Researcher: The target is a cold-shock protein from Massilia: MSAKKAILSRITPDGLGYLVDKRSHEIFHFTFDKIPNYRGESTEQLGLVKGDDVSYESDDDGQVTKVIIPIRSSKKMFAW

The starting antibody Fv, with heavy (HC) and light (LC) chains each numbered sequentially: VH: QVQLVQSGAEVKKPGSSVKVSCKASGYTFTNYYINWVRQAPGQGLEWMGRVYPKDGGTDYAEKFKKRVTITADKSTSTAYMELSSLRSEDTAVYYCARSTIAEFNFLYWGQGTLVTVSS VL: EIVLTQSPDFQSVTPKEKVTITCSANSAIYDVYWYQQKPDQSPKLWVHGSLLPGSGVPSRFSGSGSGTDFTLTINSLEAEDAATYYCHHGETVPPTFGGGTKVEIK

Modelled complex:
């Protein structure tokens, strides 16, 4: 099982995330429960920013099963 | 390796119907939408609708809703678009295109099928 | 439904010059996709809005914009860039395309 690389492209007000695979350029969506140790944090609390590099895994049906987000220390928050 | 191969060009009379096929290969057919987009000569691109092969669910553009039927056959990995009550304005190249369930992002397209409607 | 208005409809541009194509939406959207189409070919996904060029797309192509106003820029036009370019929003049903911008070499 190998992690794939993507760009975080969009998050809806309802907490649905979108990512663009860096190799295929296809778009997939995920819910935040796919982030390891998710405890109900908001988009802002997770520090999610449009354009972030993320790693992700998918199952055999092509559904996103895991999303690893970057650790934040200095990035600005942007409106979605 | 992902391929979408469409059926050949058709010449039709006004009032008839056309059914264009789109055979998919190189991926799990049931995991992706097949969309239909047409382009009249010298004109832009126009989305017609889509089907999700896993459950056969469809979305249609309002303009075509009463005349278009989009289906998928899981056993042959083939999607179909049927347009009825053809008019000369329906002369166009018809494309199938794959998208994920997340967004309309058309990375893979069929080669196009020219449908000519003339008397 | 989101209406995308492209401008200009047509540009004839000297090689190595900058090309700017605009796409305006009638209501706010997250981003647009840009497709390149050459005669007798299927459209190709060319630029993922402001985020990524398409696979194999030269770095001279870039997208920018947010809200309702989006731009595709070719910073130094090459002969192979002559084509029609479409903006496209794909975030909601129905997805829609702009009317296209034909770019030619002067």
């Amino acid at each position: 099982m190998s992690a794939k690389k993507a760009i975080l492209s969009r998050i809806t007000p309802d907490g649905l995330g979108y990512l663009v695979d860096k190799r295929s350029h296809e778009i997939f969506h995920f819910t935040f429960d796919k982030i390891p140790n998710y405890r109900g944090e908001s988009t802002e609390q997770l520090g999610l920013v449009k354009g972030d590099d993320v790693s992700y895994e998918s199952d055999d049906d092509g559904q996103v099963t895991k999303v690893i987000i970057p650790i934040r220390s200095s990035k600005k928050m942007f409106a979605w | 390796q992902v391929q979408l191969v469409q059926s050949g060009a058709e010449v039709k009379k006004p009032g008839s119907s056309v059914k264009v096929s789109c055979k998919a290969s190189g991926y799990t057919f049931t995991n992706y939408y097949i969309n239909w987009v047409r382009q009249a000569p010298g004109q832009g691109l126009e989305w017609m609708g889509r089907v999700y092969p896993k459950d056969g669910g469809t979305d249609y553009a309002e303009k075509f809703k009463k005349r278009v039927t989009i289906t998928a056959d899981k056993s042959t990995s083939t999607a179909y678009m049927e347009l009825s009550s053809l008019r000369s304005e329906d002369t166009a190249v018809y494309y199938c295109a794959r998208s994920t369930i997340a967004e309309f992002n058309f990375l893979y397209w069929g080669q196009g099928t020219l449908v000519t409607v003339s008397s | 439904e989101i209406v995308l208005t492209q401008s200009p409809d047509f540009q004839s541009v000297t090689p190595k010059e900058k090309v700017t194509i605009t796409c305006s939406a009638n209501s706010a959207i997250y981003d647009v996709y840009w497709y390149q189409q050459k005669p007798d070919q299927s459209p190709k996904l060319w630029v993922h809005g402001s985020l990524l060029p398409g696979s194999g797309v030269p770095s001279r192509f870039s997208g920018s914009g947010s809200g309702t106003d989006f731009t595709l820029t070719i910073n130094s036009l090459e002969a192979e860039d002559a084509a029609t370019y479409y903006c496209h929003h794909g975030e909601t049903v129905p997805p829609t395309f702009g009317g296209g911008t034909k770019v030619e070499i002067k």

Modeller: Every structure and binding outcome here is a computed prediction, not a measurement.

Researcher: Does HC Y108F, in CDR-H3, lose or gain predicted affinity relative to the starting design, our template?

Modeller: Y108 has no assignable contacts, because the template has no reliable pose on the target. The prediction is neither gain nor loss. Removing the hydroxyl leaves the pose unresolved, and the template stays.

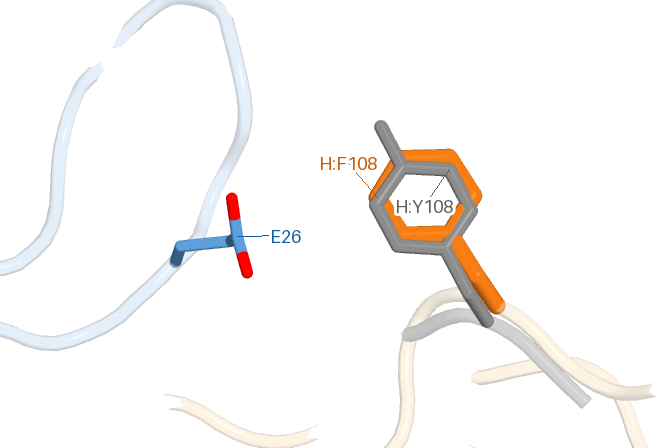
HC Y108F near target E26, with the old side chain gray, the new one orange and target residues blue. Dashes in these pictures mark polar contacts in a single prediction; the discussion ignores those that don't recur across predictions.

Researcher: True or false: HC R98Y in CDR-H3, together with LC Y30F in CDR-L1, would boost predicted affinity.

Modeller: Neither original residue has a known partner. False; computed affinity stays about level. The mutant's placement is still uncertain, so it reveals little about either position, and we keep neither mutation.

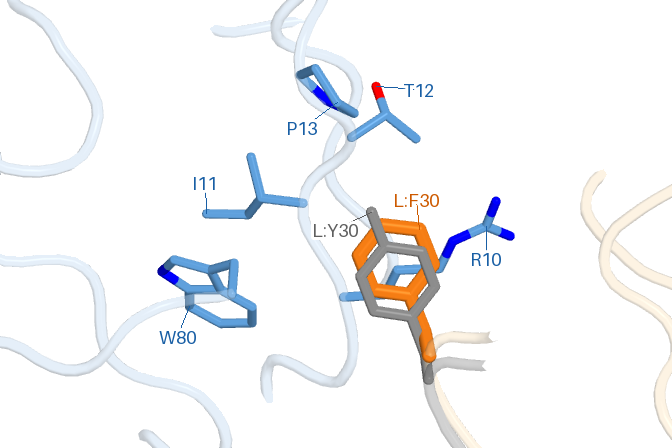
LC Y30F with target R10, I11, T12, P13 and W80.

Researcher: Does modelled binding get worse or better with HC T100R?

Modeller: T100, in CDR-H3, has no defined contacts at this stage. Worse, most likely. Arginine is much longer and positively charged, but without a dependable pose, contacts cannot explain the drop.

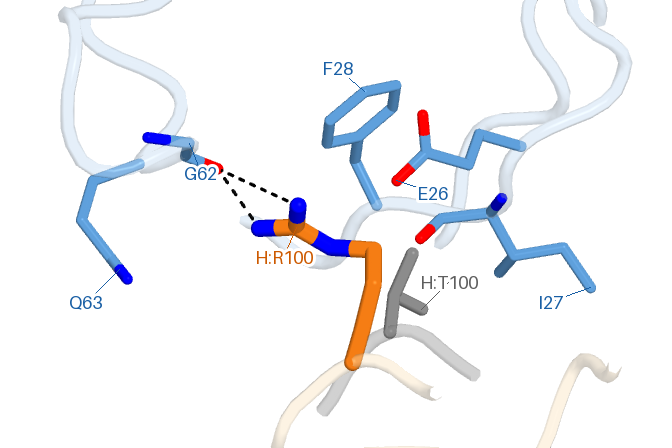
HC T100R with target E26, I27, F28, G62 and Q63.

Researcher: What does LC S55P, in CDR-L2, do to predicted binding?

Modeller: We cannot yet say what S55 touches. Nothing notable happens; modelled binding holds steady. The proline does rest against target H25, but that brings no clear advantage, so serine stays.

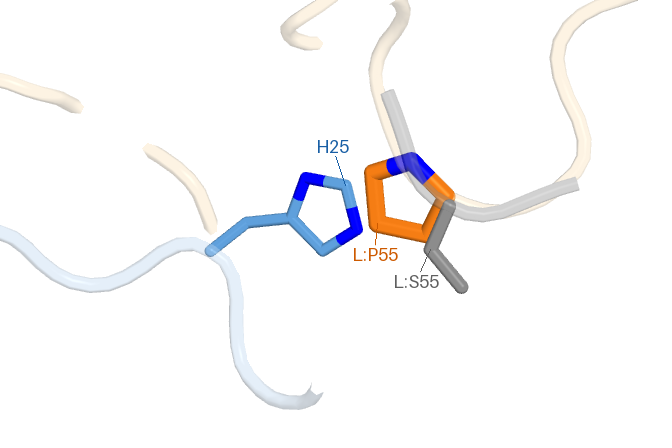
LC S55P beside target H25.

Researcher: Is predicted binding lower or higher after HC N31D, in CDR-H1?

Modeller: N31 has no established partner either. The prediction is lower. Aspartate adds a negative charge with little change in shape, but the pose remains too uncertain to show why that hurts.

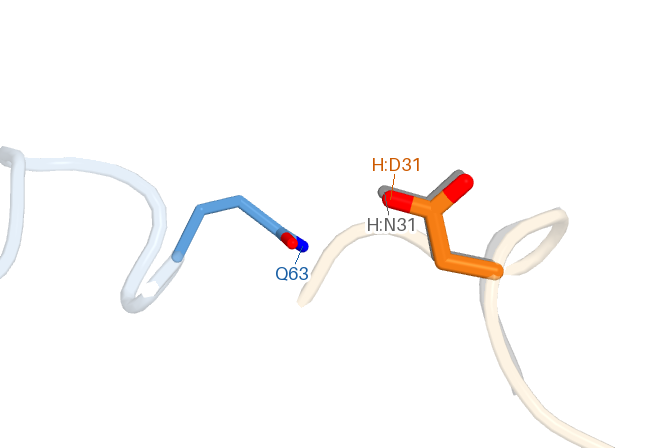
HC N31D near target Q63, with the old binder laid onto the new pose.

Researcher: Does HC N105L, in CDR-H3, lose or gain affinity against the template in the model?

Modeller: N105 starts without identifiable contacts. The mutant gains predicted affinity and becomes the template. The complex now has a defined pose, with L105 lying against I27 on a target strand. Replacing a polar amide with a hydrocarbon side chain probably lets the loop bury that isoleucine and settle there.

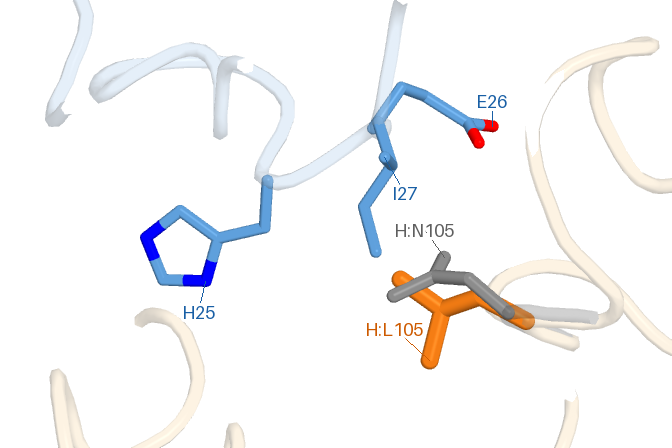
HC N105L with target H25, E26 and I27.

Researcher: True or false: LC Y30R would raise computed affinity.

Modeller: In the new template, Y30 leans on target R10. False; predicted affinity goes down sharply, and the pose is no longer reliable. An aromatic ring can lie comfortably against arginine, whereas another positive charge probably repels it.

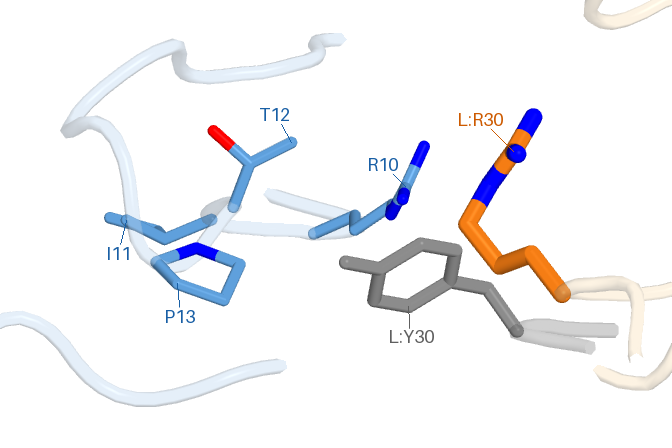
LC Y30R with target R10, I11, T12 and P13.

Researcher: On this template, does HC N31D make predicted binding worse or better?

Modeller: N31 now hydrogen-bonds to the backbone of target D60 and touches D61, both in a loop. Much worse, most likely, and the pose dissolves. Aspartate lacks asparagine's side-chain hydrogen-bond donor and brings negative charge to an acidic loop. Either could explain the loss.

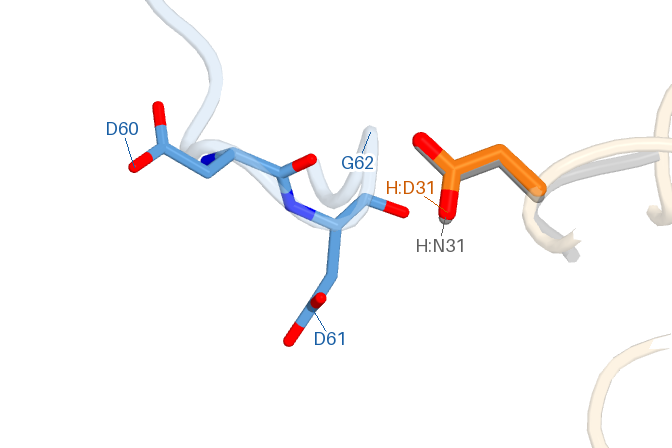
HC N31D with target D60, D61 and G62.

Researcher: What do HC T100Y and LC S55Y together do to modelled binding?

Modeller: T100 sits against target E26, I27 and F28 and hydrogen-bonds to the I27 backbone, while the backbone of S55 bonds to target H25. The pair greatly weakens predicted binding and leaves no trustworthy pose. A large ring may crowd either site, but we cannot tell which mutation is responsible.

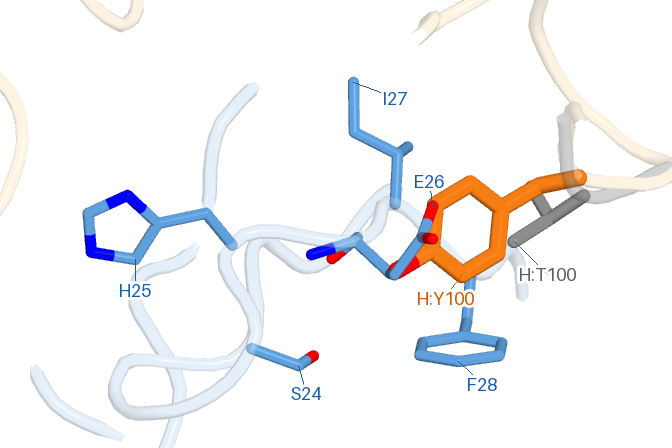
HC T100Y with target S24 through F28, the mutant laid onto the earlier design's pose.

Researcher: Is computed binding lower or higher after LC Y30Q?

Modeller: This again replaces the ring lying on target R10. Lower, in the prediction, though less drastically than with arginine, and the placement becomes uncertain. Glutamine avoids the positive charge, but it may give up the ring's packing without finding a compensating bond.

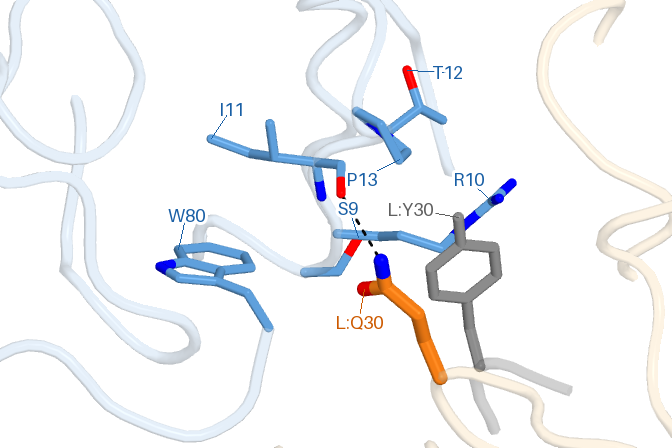
LC Y30Q with target S9 through P13 and W80.

Researcher: Does HC N31E lose or gain predicted affinity?

Modeller: It replaces the asparagine that bonds to the target's D60 backbone and touches D61. It loses a great deal of predicted affinity, along with a well-defined pose. Glutamate reaches farther than aspartate and fares as poorly, which suggests that this acidic loop disfavors negative charge at either length.

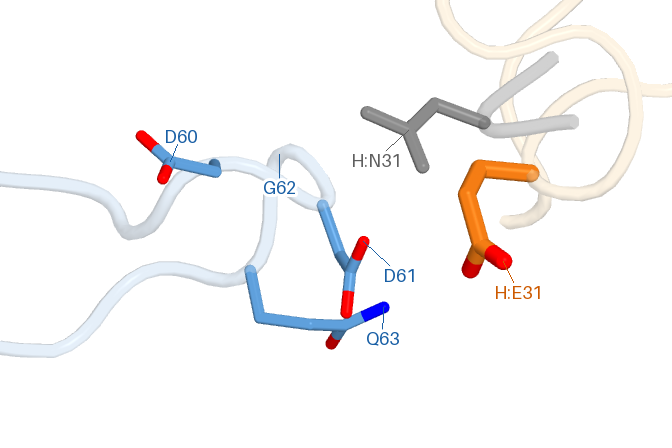
HC N31E with target D60, D61, G62 and Q63.

Researcher: True or false: LC L52T, in CDR-L2, would boost modelled affinity.

Modeller: L52 makes a hydrophobic contact with target I7. False; predicted affinity falls steeply, and no stable placement emerges. Threonine is shorter and more polar, so it probably cannot cover that nonpolar spot.

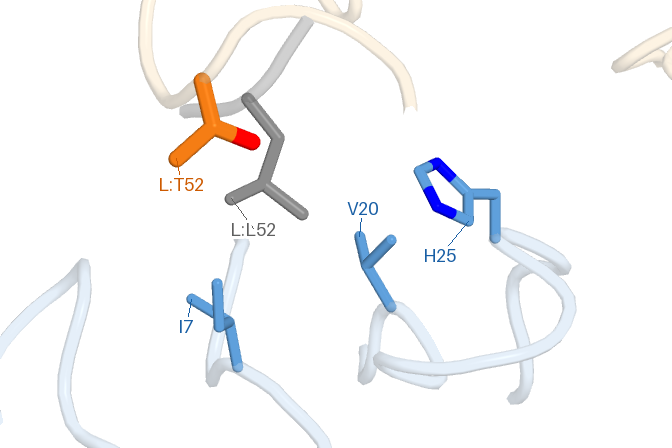
LC L52T with target I7, V20 and H25.

Researcher: Does predicted binding get worse or better with HC A102L plus LC S55M?

Modeller: A102, in CDR-H3, nestles among target Y18, I27, F28 and H29, and S55 has its backbone bond to target H25. Worse, most likely, with the pose in doubt. The alanine's surroundings may be too tight for leucine, although methionine could equally be the cause. The template keeps both original residues.

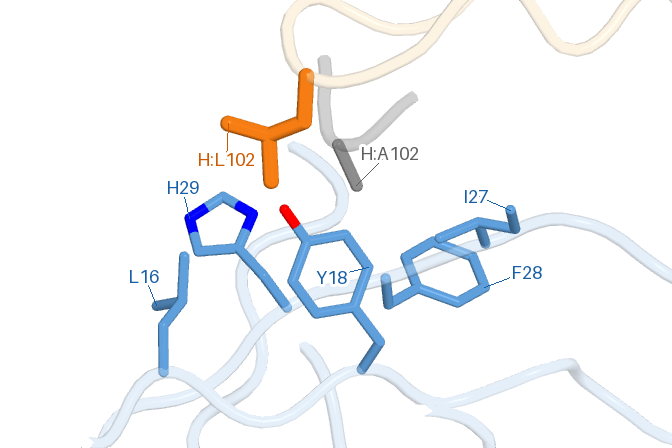
HC A102L with target L16, Y18, I27, F28 and H29.

Researcher: What does HC T100S do to binding in the model?

Modeller: T100 is the residue lying along target E26, I27 and F28, bonded to the I27 backbone. The mutation greatly strengthens predicted binding, giving us a new template. Serine keeps that hydrogen bond and the E26 contact, but no longer packs against I27 or F28. Elsewhere, HC Y32 meets target E26 and LC Y30 reaches target T12, while LC Y33 and LC H48 leave target I27. Removing the methyl group may let the loop seat more comfortably. A preference for small size would also fit the arginine and tyrosine mutants.

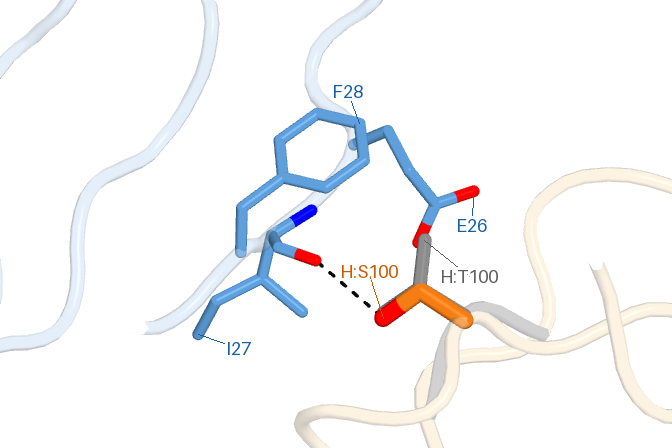
HC T100S with target E26, I27 and F28.

Researcher: Is predicted binding lower or higher after HC N31H?

Modeller: N31 still holds the target's D60 backbone and touches D61. Computed binding is lower, so asparagine stays. Histidine makes the same contacts, which therefore do not explain the loss. Its ring may simply fit less well than the small amide.

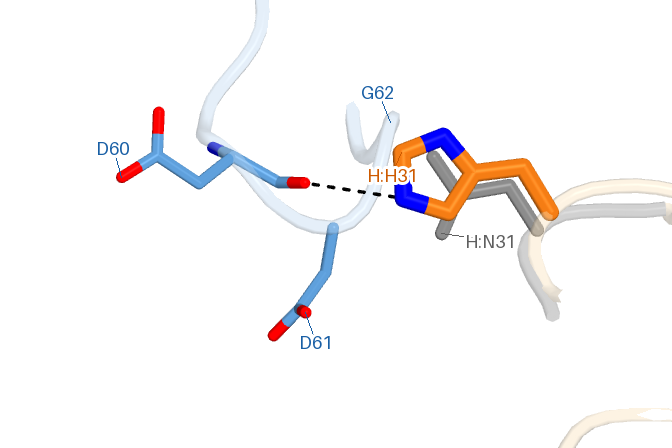
HC N31H with target D60, D61 and G62.

Researcher: Does LC Y30N lose or gain computed affinity relative to the template?

Modeller: Y30 currently rests on target R10 and T12. The mutant gains predicted affinity and takes over as the template. N30 keeps the R10 contact, hydrogen-bonds to the target's S9 backbone, and uses its own backbone to bond with target K50. HC I101 also picks up target H29, HC E103 meets target Y18, and LC E91 meets target R10. The short amide probably has the right reach for the backbone where the longer glutamine may not, although glutamine was tried on an earlier template.

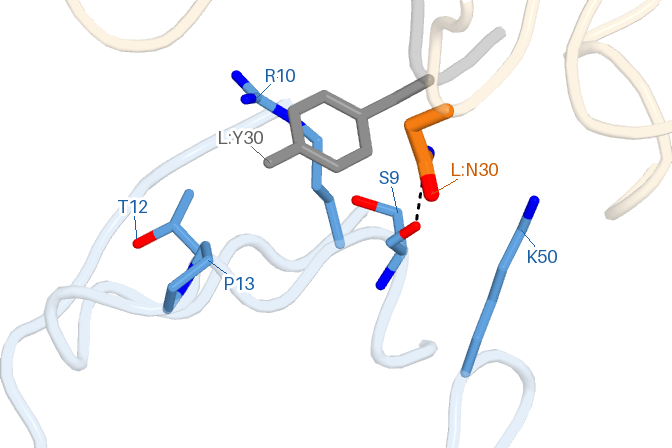
LC Y30N with target S9, R10, T12, P13 and K50.

Researcher: True or false: LC P53L in CDR-L2, with LC V93T in CDR-L3, would boost predicted affinity.

Modeller: P53 only grazes target H25, and V93 has no consistent contact with the target. True, modelled affinity goes up, and both mutations join the template. L53 still just brushes H25 and T93 finds no lasting partner, but LC L51 now reaches target I7. The effect may be indirect, perhaps through a change in loop shape, and neither mutation can be credited alone.

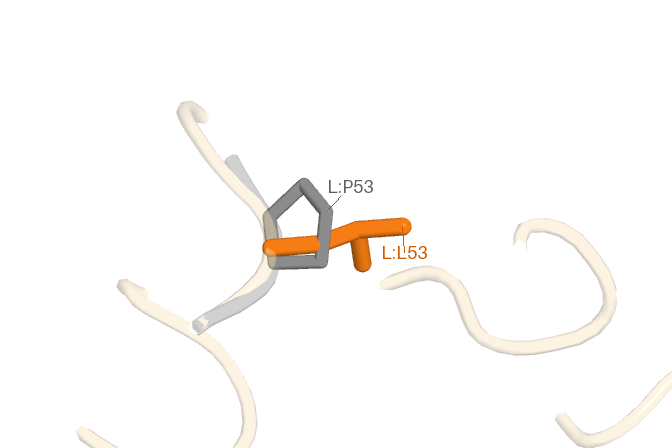
LC P53L, with no target residue close enough to be drawn.

Researcher: Which design is best overall?

Modeller: That last mutant, carrying HC T100S and N105L with LC Y30N, P53L and V93T. It is predicted to bind far better than the starting design, with a confidently modelled interface.

Its sequence is: VH: QVQLVQSGAEVKKPGSSVKVSCKASGYTFTNYYINWVRQAPGQGLEWMGRVYPKDGGTDYAEKFKKRVTITADKSTSTAYMELSSLRSEDTAVYYCARSSIAEFLFLYWGQGTLVTVSS VL: EIVLTQSPDFQSVTPKEKVTITCSANSAINDVYWYQQKPDQSPKLWVHGSLLLGSGVPSRFSGSGSGTDFTLTINSLEAEDAATYYCHHGETTPPTFGGGTKVEIK

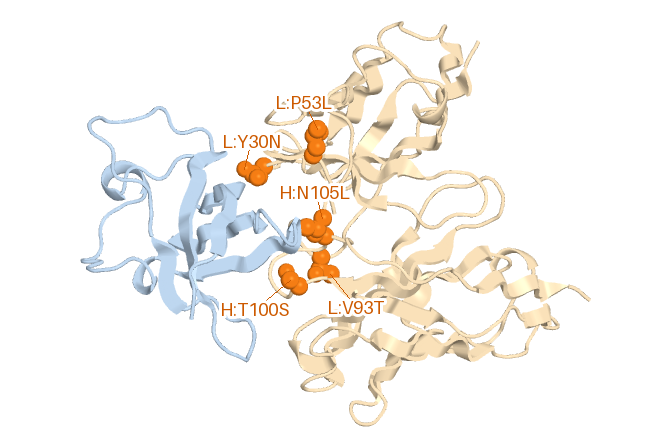
The whole final complex, with the target pale blue, the binder pale orange and side chains that differ from the start as orange spheres.

Researcher: What does this target want from a binder?

Modeller: The predictions favor CDR-H3 lying along the target strand from H25 to H29, with small residues close in and hydrophobic ones alongside. HC S100 bonds to the target's I27 backbone, and HC A102 fits among target Y18, I27, F28 and H29. HC L105 covers target E26 and I27, HC L107 meets target H25 and E26, and HC I101 touches target H29.

Around that core, the model pairs opposite charges: HC R98 with target E26, HC E103 with target R10, and LC D31 with target K50, though no mutant isolates their value. Short neutral amides are favored at the edges, where LC N30 bonds to the target's S9 backbone and HC N31 now bonds to the backbone of target D61. CDR-L2 adds leucine packing, with LC L51 on target I7, S9 and K50 and LC L52 now on target H25, which also bonds to the LC S55 backbone.

The predictions disfavor acids or histidine at HC 31, arginine or glutamine at LC 30, threonine at LC 52, and bulk at HC 100. Larger side chains at HC 102 and LC 55 are also suspect, though that evidence comes only from paired mutations.